Q: The target is cytidine deaminase: MEFDELITFAQAKIAPRKLSPWAESGGVAAAILTREGNVFTGVCIDTSCSMGFCAEHAAAAAMITAGEHHIAKVVAVDWQGHPISPCGRCREFLSQLSEDNLSAQVLTKVGSLPLAQLLPLDWKDGLV

The starting binder is a nanobody: EVQLVESGGGLVQAGGSLRLSCVASGIDDDSDGMAWYRQPPGNERDWVATIVSEFTNYADSVKGRFTVSRDNAKNTLYLQMNSLEPEDTATYYCWDYYNDIWGQGTLVTVSS

A model of the two together, with the target as the first chain:
Amino acid sequence: MEFDELITFAQAKIAPRKLSPWAESGGVAAAILTREGNVFTGVCIDTSCSMGFCAEHAAAAAMITAGEHHIAKVVAVDWQGHPISPCGRCREFLSQLSEDNLSAQVLTKVGSLPLAQLLPLDWKDGLV
Amino acid sequence: EVQLVESGGGLVQAGGSLRLSCVASGIDDDSDGMAWYRQPPGNERDWVATIVSEFTNYADSVKGRFTVSRDNAKNTLYLQMNSLEPEDTATYYCWDYYNDIWGQGTLVTVSS
């Protein structure tokens, strides 16, 4: 599955919503293609007191719940459906779910890159 | 200043249809993310449907019965409601995501 198709899975989940006076969701969506070929999606949750989750965290949680943790590709889209790079927290988070996730392809505005290139001077390098 | 005005509510028998409108004023290019909510009597406001650019999403309870659409030339958001059930009785609100602004609502009553 190529990124052109994977993007459409993320775009299908865009749904900005007010959940409460203190929370909203769905302004960013993400899709993860696993190495087994399954797709998992998630949307961001934004809260007061900064307790929310990025869309990539939600997609990864769905993947883990289904019993998988090896990522082939990941993309996030903004509320207009345009690809955006994962934030630093999401880069670190995904990298910890499996050592081979450093080879996962991440779509950015300048093309796809391995996650390893988005985590230069990785503090985990040599710690296992 | 952005303002949203809903209309098209009323009394309808179960199985009937209504089309709600939400006219936006003071909107320019940044208003392409809009949604419908509903507040049943004595309950919280619940999400119904969202339209952003070409993307639409629906609450499970209305999928296949409700359709959200937009006419950008008229700055109007629509909600086509078919196969109405008494549980659809609520005040319906439109919401503009970008400006975080609500309309005043339009009442829909579905009789059995």

Where do they meet?

A: Mainly along the target's Gln11 to Lys18 stretch and at its Trp79. Every structure and binding outcome here is computed rather than measured. Numbering runs sequentially along each chain, not by an antibody scheme.

The binder's CDR2 covers the target's Gln11 to Pro16, while CDR3 and framework residues Tyr37, Trp47 and Trp102 gather around the target's Arg17 and Lys18. All three CDRs reach the target's Trp79. Each mutant is compared with the parent sequence, meaning the best binder so far.

Q: What do p.Asp32Glu and p.Gly33Phe, in CDR1, do to the strength of the complex?

A: They are predicted to weaken it. Binder Asp32 rests against the target's Trp79, which Gly33 only grazes. The mutant has no reliable docked position. Added bulk may crowd the tryptophan, though either substitution could be responsible.

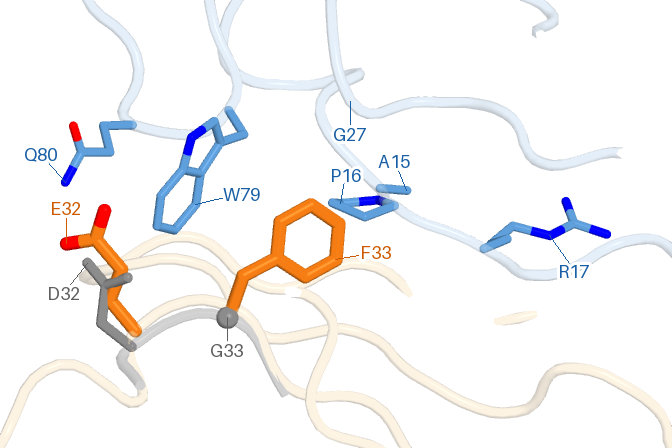
Binder p.Gly33Phe and p.Asp32Glu overlaid on the parent's pose near target Pro16 and Trp79, with old side chains gray, new ones orange and target residues blue. Here and below, any dashes link polar atoms that lie close in one sampled model; the description keeps to bonds found in a majority of the models.

Q: Would p.Asp30Val with p.Asp100Thr be a step backward?

A: Yes, predicted binding worsens. Binder Asp30 hardly reaches the target's Trp79, but Asp100 in CDR3 forms a salt bridge with the target's Lys18. The mutant cannot be placed with confidence, perhaps because neutral threonine cannot keep that charge pair.

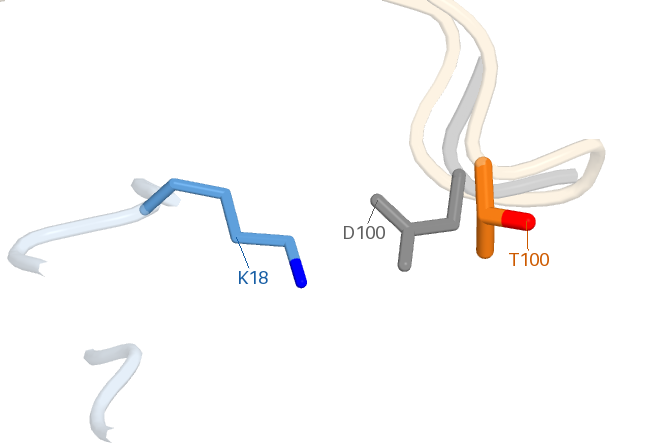
Binder p.Asp100Thr overlaid on the parent's pose beside target Lys18.

Q: Do p.Phe55Pro and p.Asn57Leu, in CDR2, impair binding?

A: Yes, modelled binding is impaired. Binder Phe55 lies against the target's Gln11, Ile14 and Gly81, and Asn57 hydrogen-bonds to the target backbone at Ala12 and Ile14. No dependable complex emerges. Proline offers less surface and constrains the loop, while leucine's side chain cannot hydrogen-bond, so both may contribute.

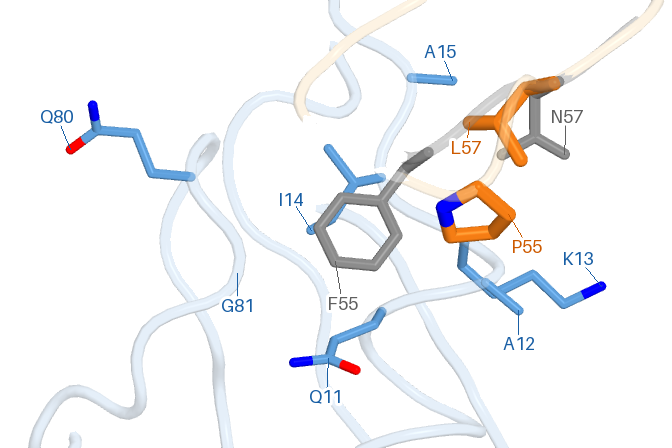
Binder p.Asn57Leu and p.Phe55Pro overlaid on the parent's pose near target Gln11 to Ala15.

Q: Would a mutant with p.Val52Ala and p.Tyr97Lys outcompete the parent sequence?

A: Yes, the predictions suggest it would. Binder Val52 in CDR2 and Tyr97 in CDR3 both contact the target's Pro16 and Trp79. Ala52 keeps both contacts. Lys97 gives up Trp79, stays on Pro16 and adds a salt bridge to the target's Glu24.

Binder Tyr37, Thr50 and Ser53 also gain packing on the target's Lys18, Pro16 and Trp79, respectively. The new charge pair and a closer fit may both help, and this becomes the parent sequence.

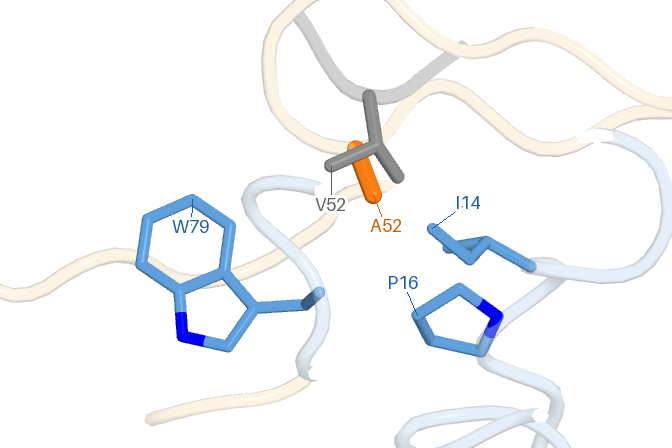
Binder p.Val52Ala beside target Ile14, Pro16 and Trp79.

Q: If we introduce p.Asp32Phe and p.Asn57Ile, should we expect improvement?

A: No, expect a steep decline. Binder Asp32 contacts the target's Trp79, and Asn57 bonds to the backbone of the target's Ala12 and Ile14. The mutant's placement is uncertain. Like leucine, isoleucine cannot supply those side-chain hydrogen bonds, although the bulky Phe32 may also matter.

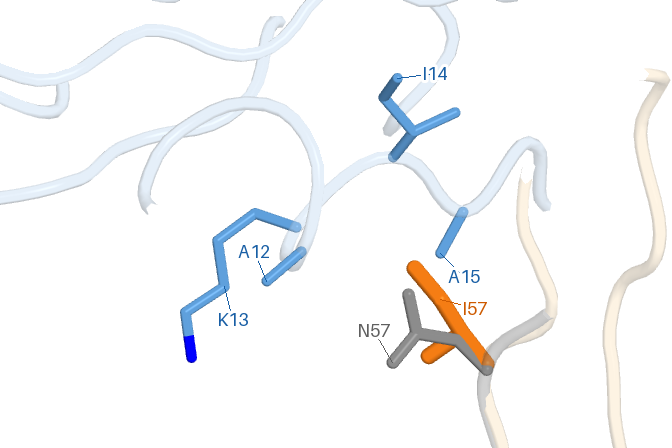
Binder p.Asn57Ile overlaid on the parent's pose beside target Ala12 to Ala15.

Q: What do p.Ser31Ala and p.Thr50Ser do to the strength of the complex?

A: They strengthen it in the prediction. Binder Ser31 only brushes the target's Trp79, whereas Ala31 hydrogen-bonds to it through its own backbone. In CDR2, Ser50 preserves threonine's packing on the target's Ala15 and Pro16 and its hydrogen bond to the Pro16 backbone. Binder Trp95 now reaches Pro16 too. Shedding a methyl group at 50 may ease the fit, but the credit cannot be divided. Both substitutions join the parent sequence.

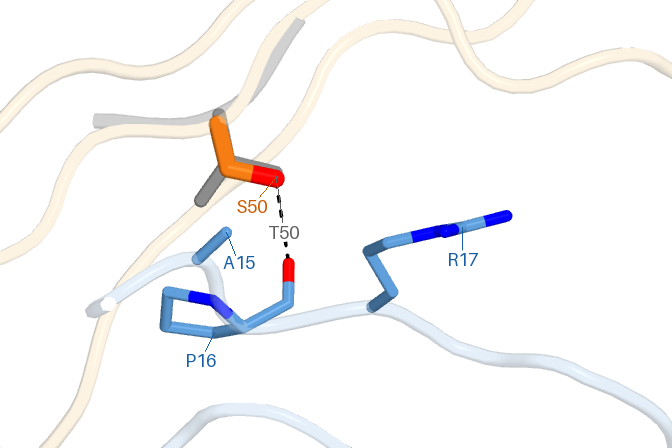
Binder p.Thr50Ser beside target Ala15, Pro16 and Arg17.

Q: Would p.Asp30Tyr with p.Trp95Gln be a step backward?

A: Yes, a large one by prediction. Binder Asp30 has no lasting target contact, while Trp95 in CDR3 spans the target's Pro16, Arg17, Lys18 and Glu24. The mutant finds no convincing pose, plausibly because glutamine cannot replace that broad aromatic face.

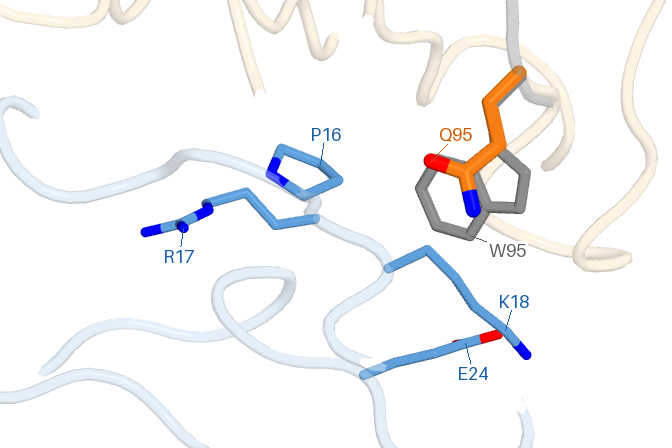
Binder p.Trp95Gln overlaid on the parent's pose among target Pro16, Arg17, Lys18 and Glu24.

Q: Do p.Ala31Asp and p.Lys97His impair binding?

A: Yes, computed binding suffers. Binder Asp31 loses alanine's backbone hydrogen bond to the target's Trp79 and merely skims it. His97 still contacts the target's Pro16, but the salt bridge to Glu24 becomes a hydrogen bond. Binder Asp100 gains packing on the target's Lys18, apparently too little to compensate. Histidine is shorter than lysine and mostly neutral, so it may suit glutamate less well.

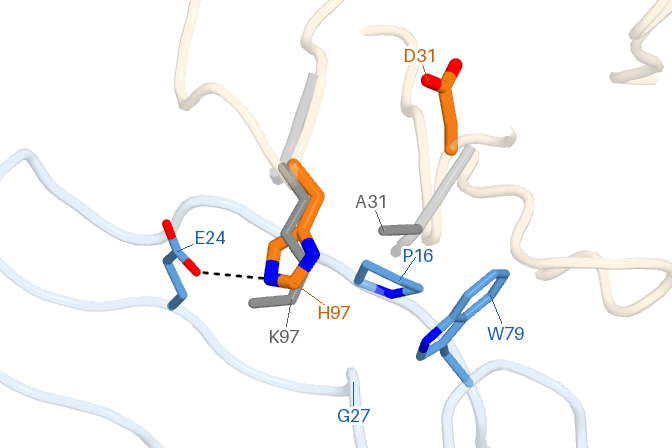
Binder p.Lys97His and p.Ala31Asp near target Pro16, Glu24 and Trp79.

Q: Would a mutant with p.Ser50Arg and p.Ser53Asp outcompete the parent sequence?

A: No, it is predicted to lose heavily. Binder Ser50 sits against the target's Ala15 and Pro16, and Ser53 in CDR2 against its Trp79. No trustworthy pose results. Arginine may be too long for its spot, and a carboxylate may sit poorly against the tryptophan ring.

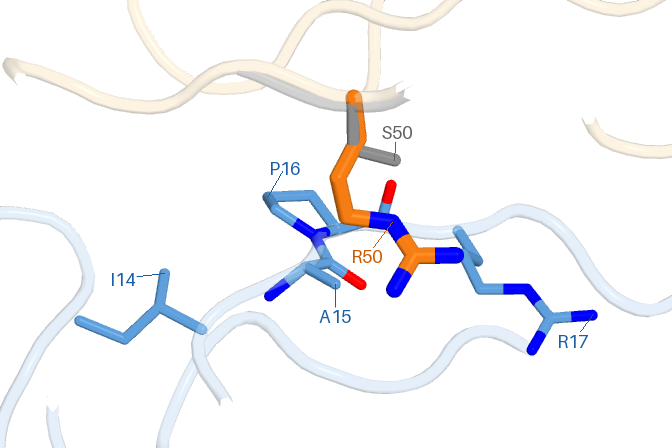
Binder p.Ser50Arg overlaid on the parent's pose beside target Ile14 to Arg17.

Q: If we introduce p.Ser53Trp and p.Asp100Tyr, should we expect improvement?

A: No, expect a sharp drop. Binder Ser53 touches the target's Trp79, and Asp100 pairs with the target's Lys18 despite lying near the like-charged Glu24. The mutant does not dock reliably. Tyrosine would remove that repulsion but also the salt bridge, and tryptophan may overfill serine's space.

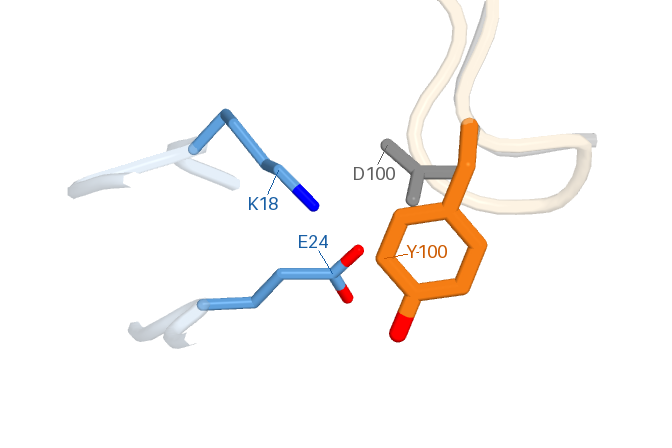
Binder p.Asp100Tyr overlaid on the parent's pose near target Lys18 and Glu24.

Q: What do p.Ala31Leu and p.Asp100Lys do to the strength of the complex?

A: They weaken it greatly in the model. Binder Ala31 bonds to the target's Trp79 and Asp100 to its Lys18, but the mutant's position is unresolved. Lysine at 100 could in principle attract the target's Glu24, yet it would also confront Lys18 with a like charge. Leucine may additionally disturb CDR1.

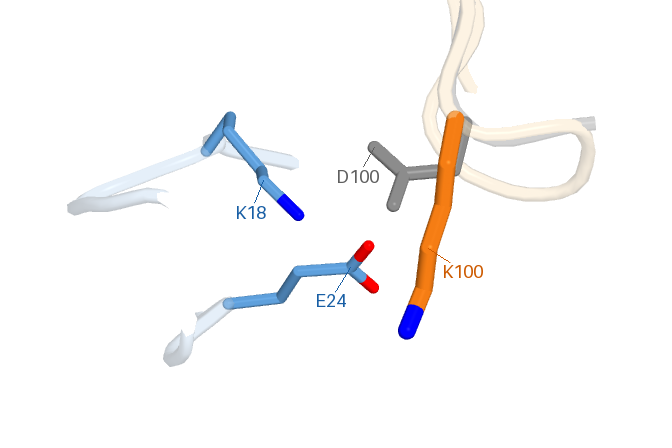
Binder p.Asp100Lys overlaid on the parent's pose near target Lys18 and Glu24.

Q: Would p.Phe55Ser with p.Asp100Tyr be a step backward?

A: Yes, predicted binding worsens greatly. Binder Phe55 covers the target's Gln11, Ile14, Gln80 and Gly81, and Asp100 holds the target's Lys18. No credible complex forms, perhaps because aromatic packing and a salt bridge are removed together.

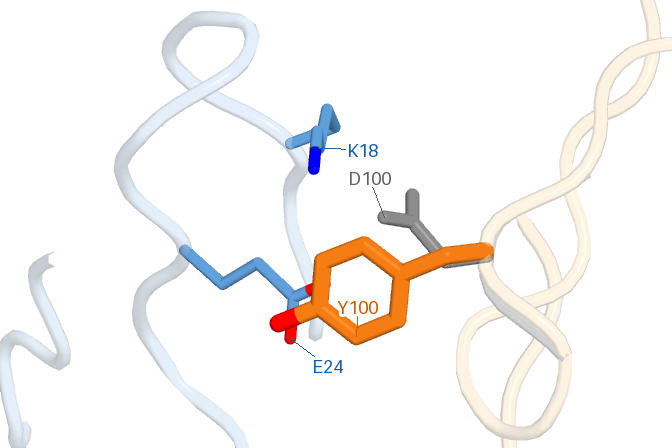
Binder p.Asp100Tyr overlaid on the parent's pose, with target Lys18 and Glu24.

Q: Do p.Ser50Ile and p.Ser53Met impair binding?

A: Yes, severely, according to the prediction. Binder Ser50 hydrogen-bonds to the target's Pro16 backbone and Ser53 leans on its Trp79. The mutant lacks a dependable pose. Both replacements are larger and have no hydroxyl, which may suit these close contacts poorly.

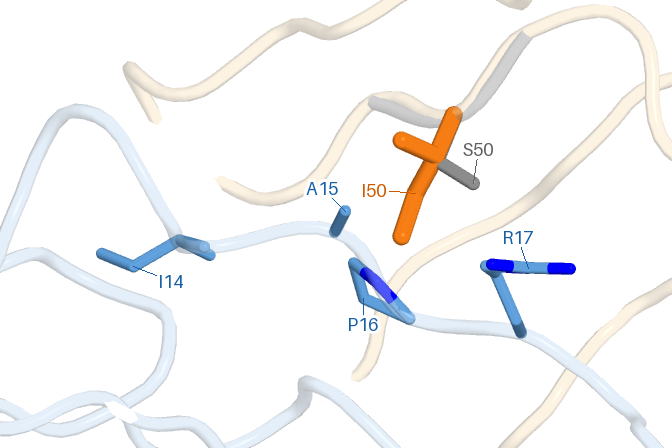
Binder p.Ser50Ile overlaid on the parent's pose beside target Ile14 to Arg17.

Q: Would a mutant with p.Ser50Gly and p.Phe55Ser outcompete the parent sequence?

A: No, it is expected to fall far behind. Binder Ser50 meets the target's Ala15 and Pro16, and Phe55 the patch around its Ile14. How the mutant would sit is unclear. Glycine discards the hydroxyl and serine discards the ring, so CDR2 may have too little left to grip with.

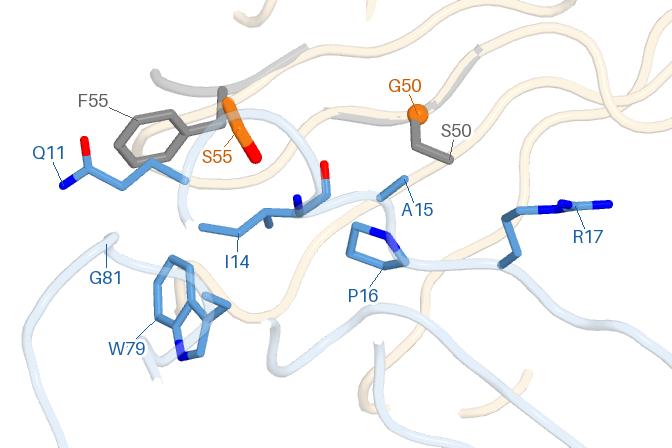
Binder p.Phe55Ser and p.Ser50Gly overlaid on the parent's pose near target Gln11, Ile14 and Pro16.

Q: If we introduce p.Ser50Thr and p.Ala52Val, should we expect improvement?

A: No, expect a major decline. Binder Ser50 and Ala52 both contact the target's Pro16, and restoring the starting residues leaves no reliable pose. Those residues do dock in the starting binder, so context seems to matter. With Ala31 and Lys97 present, the extra methyl groups may no longer fit, though the contacts do not establish this.

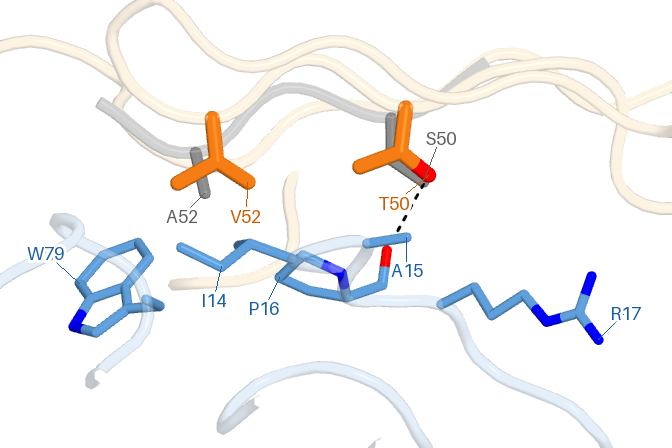
Binder p.Ala52Val and p.Ser50Thr near target Ala15, Pro16 and Trp79.

Q: What do p.Asp30Glu and p.Phe55Trp do to the strength of the complex?

A: They lower its predicted strength. Binder Glu30 just grazes the target's Trp79 and Gln80, where Asp30 has no consistent contact. Trp55 keeps the target's Gln11 and Ile14 but loses phenylalanine's packing on Gln80 and Gly81. The larger ring may be unable to meet both surfaces at once.

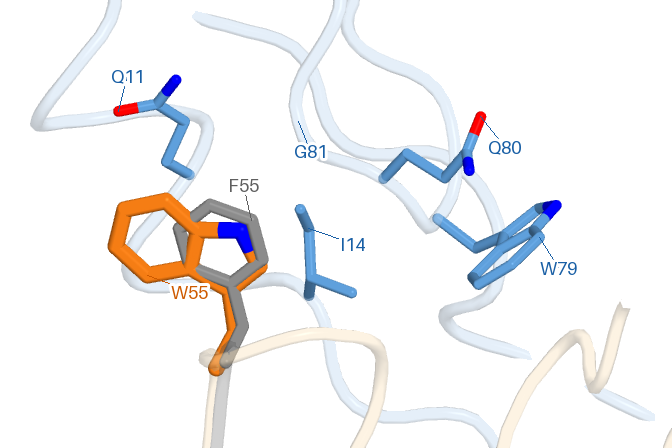
Binder p.Phe55Trp near target Gln11, Ile14, Gln80 and Gly81.

Q: Would p.Asp30Glu with p.Ala31Ser be a step backward?

A: No, a predicted step forward. Unlike Asp30, the longer binder Glu30 settles against the target's Trp79, and binder Asp32 gains packing there too. Ser31 gives up alanine's backbone hydrogen bond and only brushes that ring. CDR1 seems to trade one bond for broader packing. Glu30 also appears in the previous mutant, so its value may depend on the accompanying substitution. Both changes are kept.

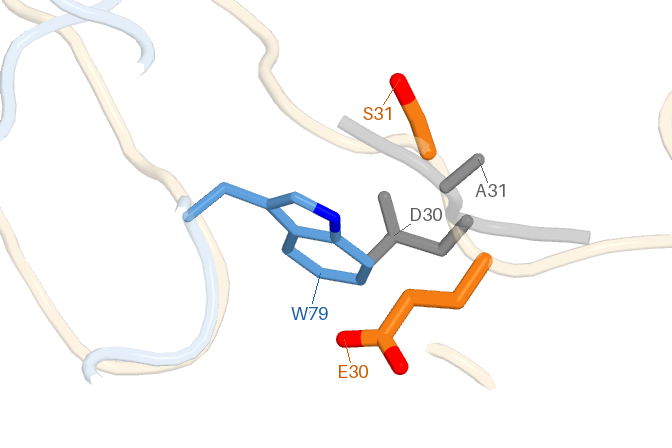
Binder p.Ala31Ser and p.Asp30Glu beside target Trp79.

Q: Which binder is best overall?

A: That last mutant: EVQLVESGGGLVQAGGSLRLSCVASGIDDESDGMAWYRQPPGNERDWVASIASEFTNYADSVKGRFTVSRDNAKNTLYLQMNSLEPEDTATYYCWDKYNDIWGQGTLVTVSS

It differs from the start by p.Asp30Glu, p.Thr50Ser, p.Val52Ala and p.Tyr97Lys, with position 31 back to serine. It is predicted to bind far better, with a confidently modelled interface.

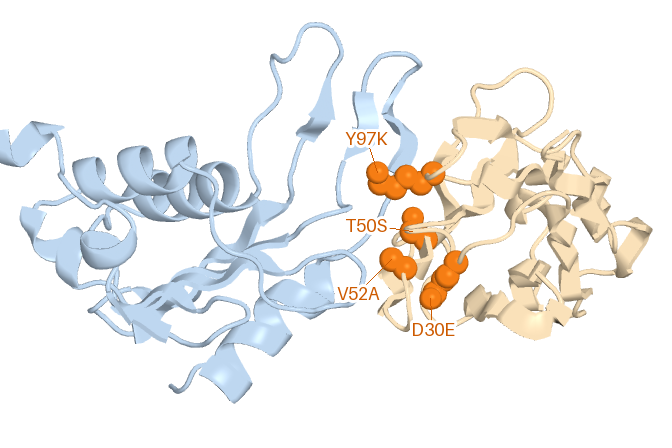
The whole final complex, with the target pale blue, the binder pale orange and side chains that differ from the start as orange spheres.

Q: What does this target want from a binder?

A: The predictions favor small residues, binder Ser50, Ala52 and Ser53, against the target's Pro16 and Trp79, with binder Glu30 and Asp32 also packing on that tryptophan. They favor aromatic cover from binder Phe55 over the target's Gln11, Ile14, Gln80 and Gly81, and from binder Trp95 over its Pro16 to Lys18.

Polar partners should be matched: binder Asn57 to the target's exposed backbone, binder Lys97 to its Glu24 and binder Asp100 to its Lys18. Framework Tyr37, Trp47 and Trp102 support the target's Arg17 and Lys18 but are untested.

The predictions disfavor bulk at binder positions 32, 33, 50 and 53, hydrophobic replacements for Asn57, replacing Phe55 or Trp95, and losing either salt bridge. Because the substitutions all come in pairs, each single-position preference remains an inference.